# Mutations in a minibinder against a Paraburkholderia ester cyclase

The target is an ester cyclase from Paraburkholderia, possibly a single domain of it.

Target sequence: MDIQILDVLIHGNMVGVRAKVRGTQSGSLMGIAATSKPIEFAIHSFHEFRDERIANTWHLEDWLSVFHQLGALPPSLD

Starting binder: EFRVIDPDGEPYVVPVEEDDGDDAVAEAERAAVAVLRELRRARGGSRRRRRRARRRLAVYLAALIYARIARLGLD

Computed backbone of the complex, before any changes:
């Protein structure tokens, strides 16, 4: 599995991350049986650091793209 | 293990223990805080210092991402 950190943005105690994940679906994924297919998808996060720890995280993962790559969407959503 | 590619395109291999993922998350969190505190002490610092901070954060931020997705049947 590769995690590519495309951007890191630092503003005060906020950190923004633009990332891309590349891997192989070797096991069950959100109810989709293993396909052994390669997949890639975006992850975007923001972390707020406060009191020497992460106080908040806002996180998105592009699962719609993954489901499309695995053929797990109706054709109308392609 | 997983591989991290930092913003400059440099690859890093991160070993993965079968230990509790919560410990790995806490360690990455503490390491990220240390990077941010060091950067703040330098009053934002030079472009070189900020670039180094981003590279160091990349490894720790990737560990946080891995902890979220590692249980999901991906290799």
């Amino acid at each position: 599995m590769d995690i590519q950190i495309l951007d890191v943005l630092i503003h005060g105690n906020m950190v923004g991350v633009r990332a891309k994940v590349r891997g192989t679906q070797s096991g069950s994924l959100m109810g989709i049986a293993a396909t052994s297919k390669p997949i890639e998808f975006a992850i975007h996060s923001f972390h707020e650091f406060r009191d020497e720890r992460i106080a908040n995280t806002w996180h998105l993962e592009d699962w719609l793209s993954v489901f499309h790559q695995l053929g797990a969407l109706p054709p109308s959503l392609d | 293990e997983f591989r991290v590619i930092d913003p400059d395109g440099e690859p890093y291999v991160v070993p993965v223990e079968e230990d509790d993922g919560d410990d790995a998350v806490a360690e990455a969190e503490r390491a990220a805080v240390a990077v941010l505190r060091e950067l703040r002490r330098a009053r934002g610092g030079s472009r070189r210092r900020r670039r180094r901070a981003r590279r160091r954060l990349a490894v720790y931020l990737a560990a946080l991402i891995y902890a979220r997705i590692a249980r999901l049947g991906l290799d």

All structures here are computed, and every effect on binding is a prediction drawn from them rather than a measurement.

## V13I+L74I

If V13I+L74I is made, binding is likely to be much poorer. Binder position 13, in the second strand, makes no steady target contact either way. In the terminal loop, I74 trades leucine's contact with target Q25 for target G23, L29 and W63. Binder L39 and R54 lose hydrophobic contacts elsewhere, but the cost cannot be assigned to either mutation. The starting binder remains the working design.

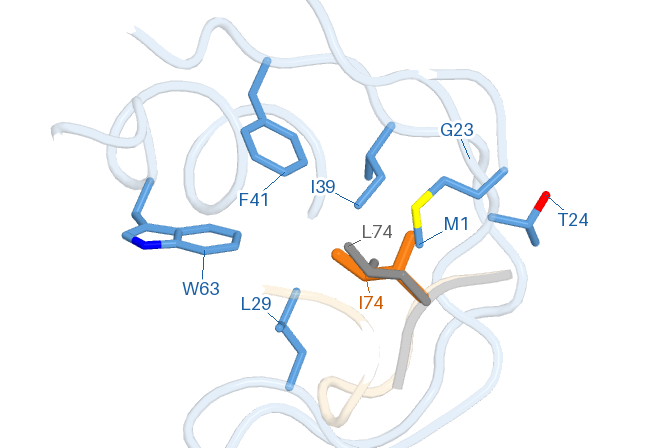
L74I near target M1, L29, F41 and W63, with the old side chain gray, the new one orange and target residues blue. These views use one predicted model apiece and draw its polar contacts as dashes; the text counts only contacts that most of the models share.

## V4G+R68K

Put simply, V4G+R68K is predicted to make the binder stick far less tightly. K68, in the second helix, loses arginine's hydrogen bond to target H59 and salt bridge to target E61. Binder position 4 hardly reaches the target, but glycine may loosen the first strand, where R3 loses its links to target M1 and D2.

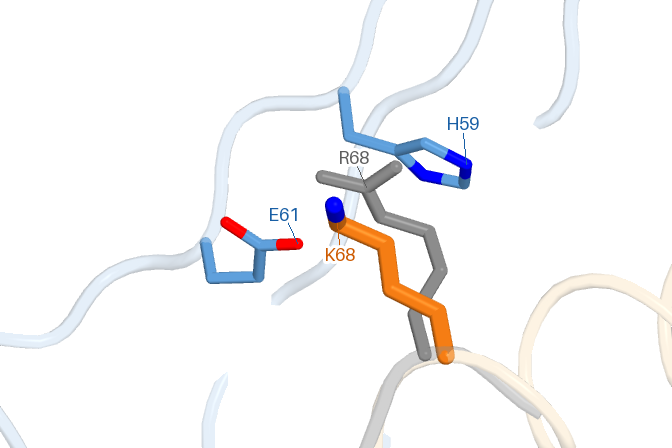
R68K beside target H59 and E61.

## L39A+D75E

The L39A+D75E variant engages the target far more weakly than the working design in the model. Alanine in the first helix only grazes target I10, which leucine covered. The longer terminal E75 keeps its backbone bond to target T24 but loses the hydrogen bond to target S26. Either loss could contribute.

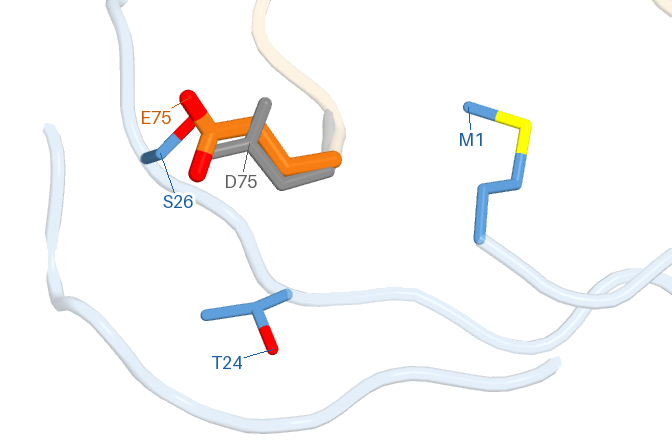
D75E with target M1, T24 and S26.

## F2M+R54Y

With F2M+R54Y, predicted association deteriorates. In the binder's first strand, M2 retains target I3 but gives up phenylalanine's contact with target M1. Y54, in the second helix, preserves arginine's contacts with target V8, although nearby binder L57 loses that residue. Thinner hydrophobic packing is a plausible cause.

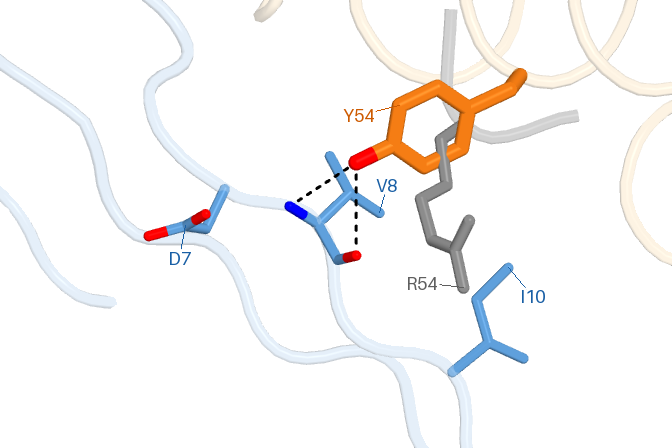
R54Y near target D7, V8 and I10.

## E29A+R40K+L61K+G73R

Relative to the working design, E29A+R40K+L61K+G73R probably binds much worse. No reliable bound arrangement emerges, so only the old contacts are informative. Binder E29 hydrogen-bonded to the backbone of target I54, G73 bonded to the target's S26–G27 loop, and R40 was peripheral. Binder L61 lay against target V8, V15 and V17, where a charged lysine would presumably be unwelcome.

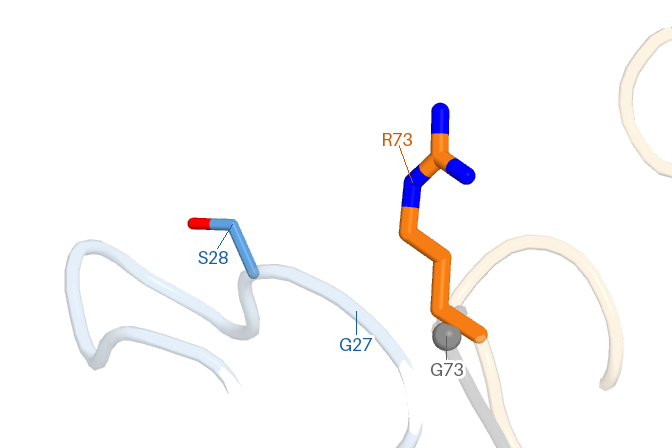
G73R with target G27 and S28.

## I5T+V25A+L74I+D75N

For I5T+V25A+L74I+D75N, computed binding is stronger than that of the working design. Threonine, which suits strands, maintains binder position 5's backbone pairing with target I3 and I5. Binder position 25 stays off the interface. N75 removes a negative charge and keeps the backbone bond to target T24, though not the contacts with S26.

I74 again reaches target L29 and W63, while binder I69 gains target F41, I43 and W63. This fuller hydrophobic cluster may explain the gain, but L74I also appeared in a much poorer variant and cannot take the credit alone. All four mutations enter the working design.

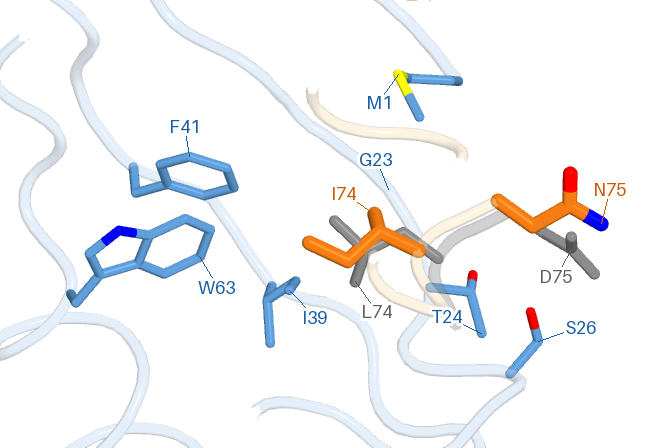
L74I+D75N among target T24, S26, I39, F41 and W63.

## V33I+I74T

If V33I+I74T is made, binding is expected to fall sharply. I33, in the first helix, touches target F49, E52 and R53 just as valine did. The smaller, polar T74 leaves the hydrophobic pocket lined by target I39, F41 and W63, and binder G73 loses its backbone bonds. Release of this loop seems the likelier cause.

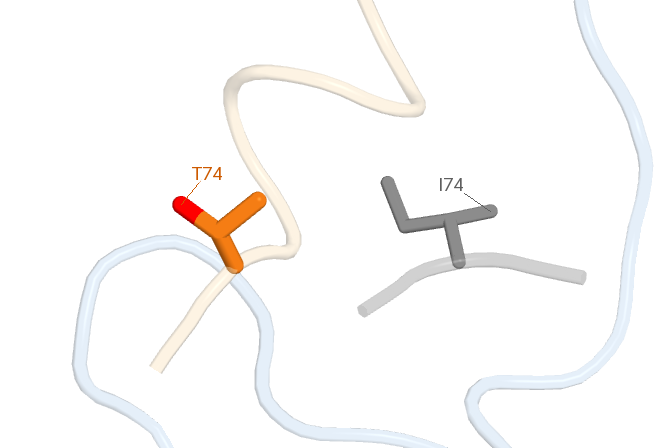
I74T, with the old binder laid onto the new pose and no target residue close enough to draw.

## R3Q+L36A+R37Y+R54Y

In short, R3Q+L36A+R37Y+R54Y makes the modeled binder hold much less tightly. Binder Q3 and Y37 forfeit salt bridges to target D2 and E52, respectively. A36 no longer reaches target V15, and Y54 exchanges packing against target I10 for a hydrogen bond to the V8 backbone. With binder A32 and L61 also losing contacts, the hydrophobic face appears less well covered.

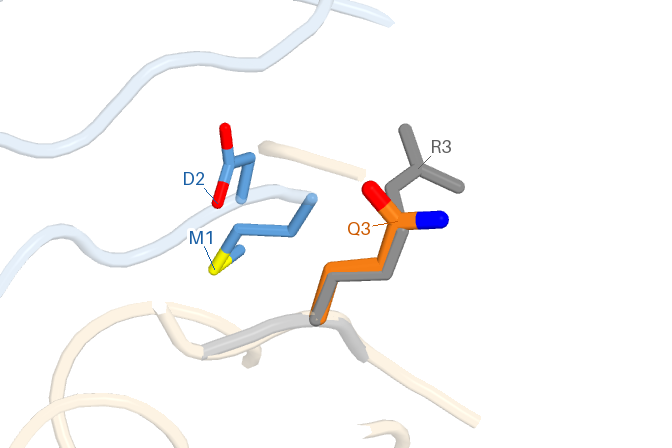
R3Q beside target M1 and D2.

## T5E+N75A

The T5E+N75A variant is predicted to engage the target far less strongly than the working design. Both binder positions keep their backbone bonds, but E5 brings a negative charge close to target D2, and binder R3 loses its salt bridge there. Repulsion may contribute, although the effect of removing the N75 amide is not separated from it.

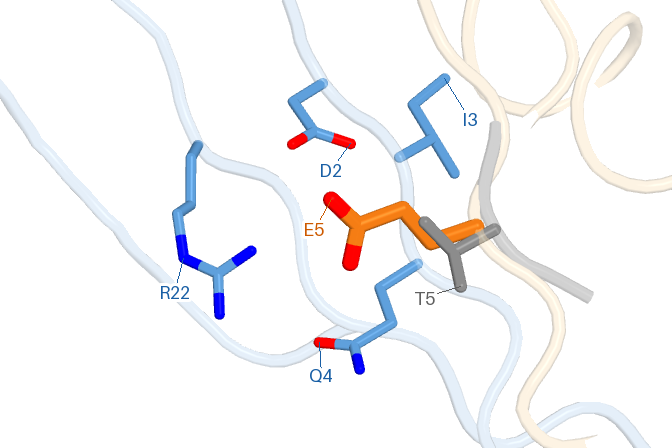
T5E near target D2, I3, Q4 and R22.

## R37M+G73L

With R37M+G73L, modeled association deteriorates greatly. Binder M37 cannot form arginine's salt bridge to target E52. L73 rests on target L29 but loses glycine's backbone bonds to target S26 and G27, and binder I74 slips from target M1 and G23. The loop may need a backbone shape that glycine adopts most easily.

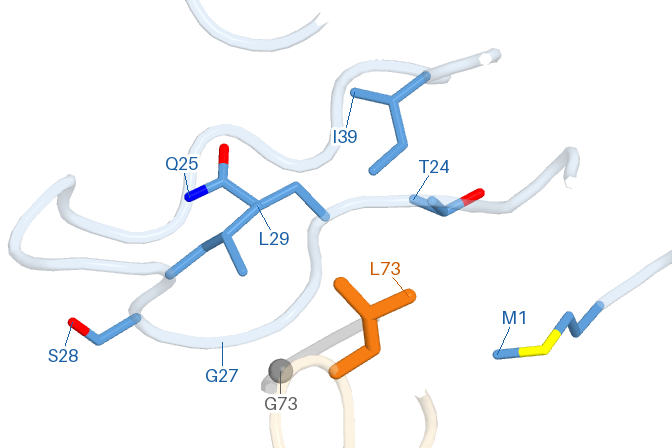
G73L with target Q25, G27, S28 and L29.

## R37E+R68G

Compared with the working design, R37E+R68G probably binds about the same. Neither new binder residue touches the target steadily, so the salt bridges to target E52 and E61 disappear, along with packing against target H59. These charge pairs appear dispensable, perhaps because water competes for them. By inference, V4G and G73L are the stronger suspects in the earlier variants that changed these arginines. The mutations are not retained.

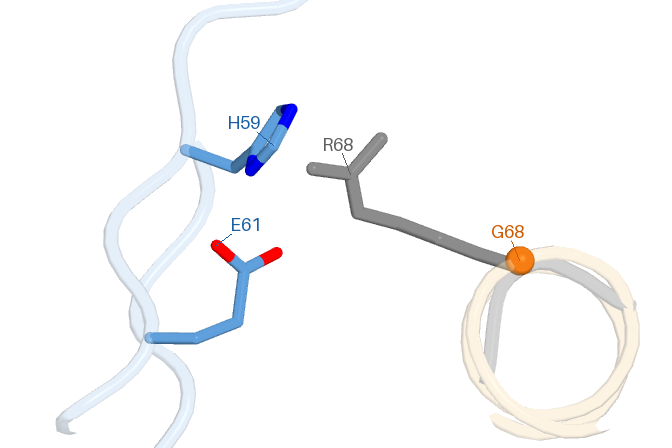
R68G beside target H59 and E61.

## E18D+I69M

Predicted binding of E18D+I69M is stronger than that of the working design. Binder position 18 lies in a loop with no steady target contact. In the second helix, M69 keeps target M1, F41 and I43 and exchanges W63 for V21. Flexible, unbranched methionine may fit this hydrophobic surface better, though an indirect effect of E18D cannot be excluded. Both mutations are carried forward.

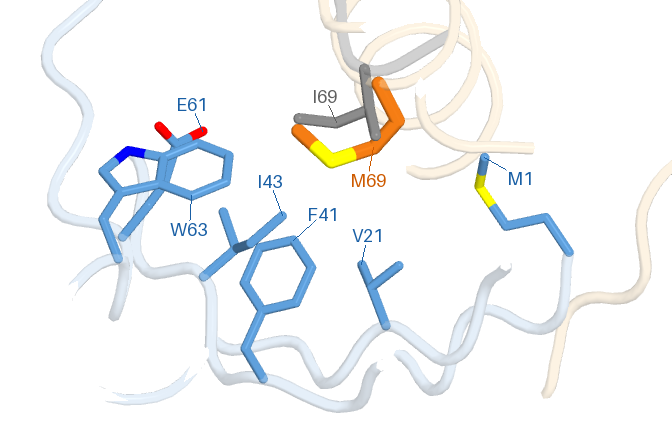
I69M among target M1, V21, F41, I43 and W63.

## R3E+R37I+L39M+L61V

If R3E+R37I+L39M+L61V is made, binding is likely to be far poorer. Binder E3 places like charge beside target D2 and loses the backbone bond to target M1. The shorter V61 keeps target V17 but not V8 or V15. M39 still covers target I10, and I37 replaces the salt bridge to target E52 with packing. Repulsion and reduced hydrophobic contact are both plausible causes.

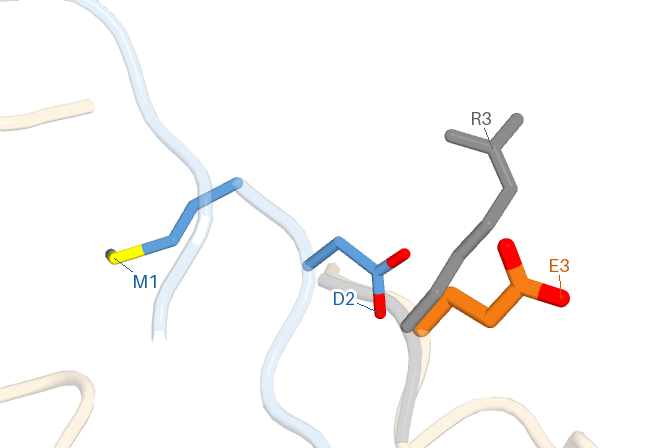
R3E beside target M1 and D2.

## E29D+V33I+R40Q+L61A

Put plainly, E29D+V33I+R40Q+L61A is expected to weaken the binder's grip greatly. The shorter D29 loses target R53 and the hydrogen bond to target I54, while A61 retains only target V17. I33 preserves valine's contacts, and Q40 adds a hydrogen bond to the backbone of target G12. That addition apparently cannot offset the losses.

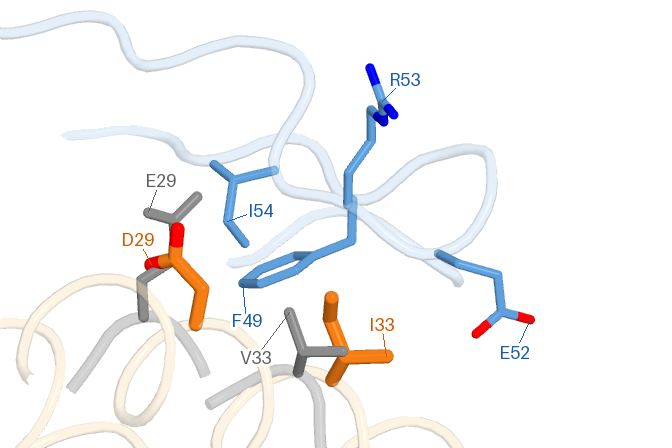
V33I+E29D against target F49, E52, R53 and I54.

## D6K+L57F+L61M+N75W

The D6K+L57F+L61M+N75W variant engages the target much more weakly than the working design in the prediction. Binder position 6 stays marginal, and F57 adds target F49, but M61 loses target V8 and V15. W75 abandons hydrogen bonds to target T24 and S26 to spread across target M1, V21, I39 and F41. Binder F2 and R3 lose target M1, suggesting that the large ring displaces existing contacts.

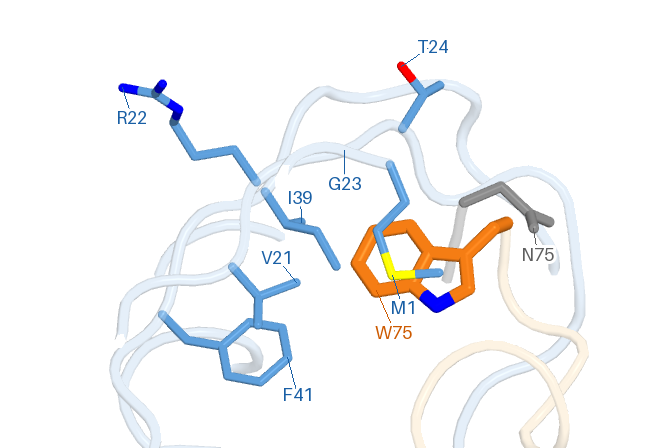
N75W among target M1, V21, T24, I39 and F41.

## F2Y+R3M

With F2Y+R3M, predicted association holds. Binder Y2 covers target M1 and I3 as phenylalanine did, and M3 preserves both the backbone pairing and the packing against target D2. Position 3 therefore seems to need no positive charge. The working design is unchanged.

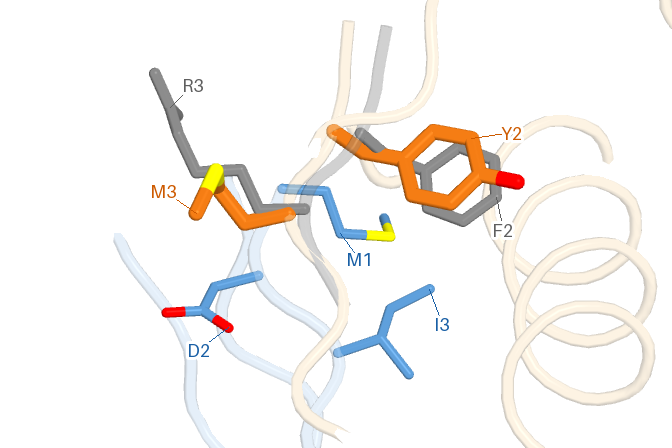
R3M+F2Y along target M1, D2 and I3.

## P7A+L36Q+A53S+N75W

Relative to the working design, P7A+L36Q+A53S+N75W probably binds far worse. Binder A7 gains a backbone bond to target I5, which proline's nitrogen could not donate, while S53 gives up a faint contact with target I10. Polar Q36 trades target V15 for a hydrogen bond to target G12. W75 again loses its hydrogen bonds and occupies target M1 as binder F2 and R3 withdraw, supporting the idea of crowding.

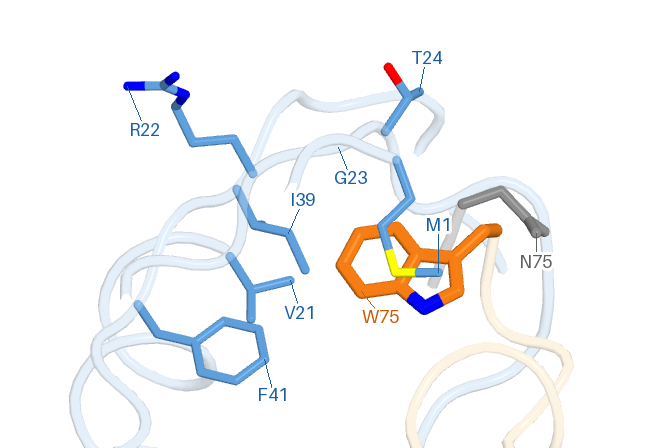
N75W with target M1, V21, G23, I39 and F41.

## E29V+V33G+L36W+R50Y

For E29V+V33G+L36W+R50Y, computed binding is weaker than that of the working design. Binder V29 and Y50 lose hydrogen bonds to the backbones of target I54 and I10, respectively, and G33 only brushes target F49 and E52. W36 extends onto target I10, G12 and N13, but binder L57 and L61 lose target V8. Its bulk may push the second helix aside.

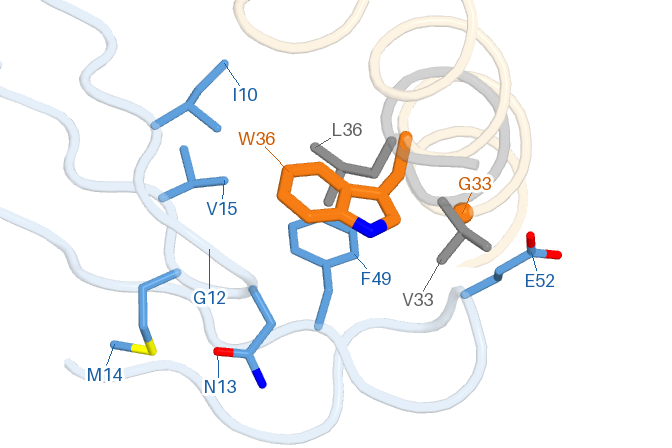
L36W+V33G near target I10, N13, V15, F49 and E52.

## Final design and target preferences

The best design by prediction carries I5T+E18D+V25A+I69M+L74I+D75N, and its modeled interface is confident.

Final binder: EFRVTDPDGEPYVVPVEDDDGDDAAAEAERAAVAVLRELRRARGGSRRRRRRARRRLAVYLAALIYARMARLGIN

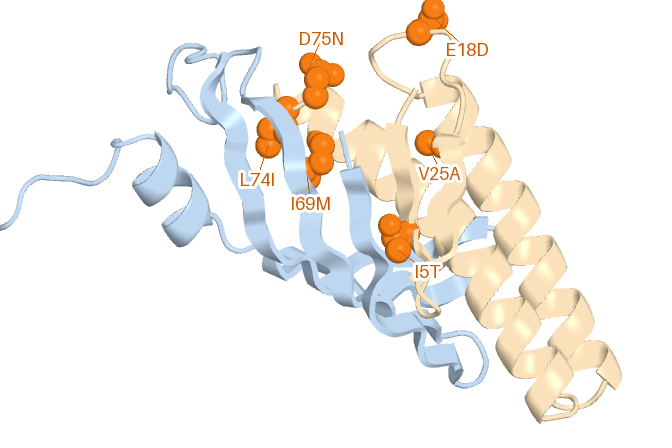
The final complex, with the target pale blue, the binder pale orange and side chains that differ from the start as orange spheres.

Because mutations were always combined, preferences at single positions are inferences. The predictions favor backbone pairing of binder positions 3 and 5 with the target's first strand, flanked by an aromatic residue at position 2. They disfavor acidic side chains near target D2 and glycine within the binder's strand.

On the helices, they favor leucine at binder positions 36, 39, 57 and 61, covering target V8, I10, V15, V17 and F49. Every variant replacing L36 or L61 fares worse. Binder E29 is best kept for its reach to the backbone of target I54, whereas the salt bridges of R37 and R68 appear optional.

At the binder's C-terminal end, the predictions favor hydrophobic M69 and I74 against target F41 and its neighbors, glycine at 73 for backbone bonding, and a compact polar residue such as asparagine at 75. They argue against a polar side chain at 74 and against bulk at 73 or 75.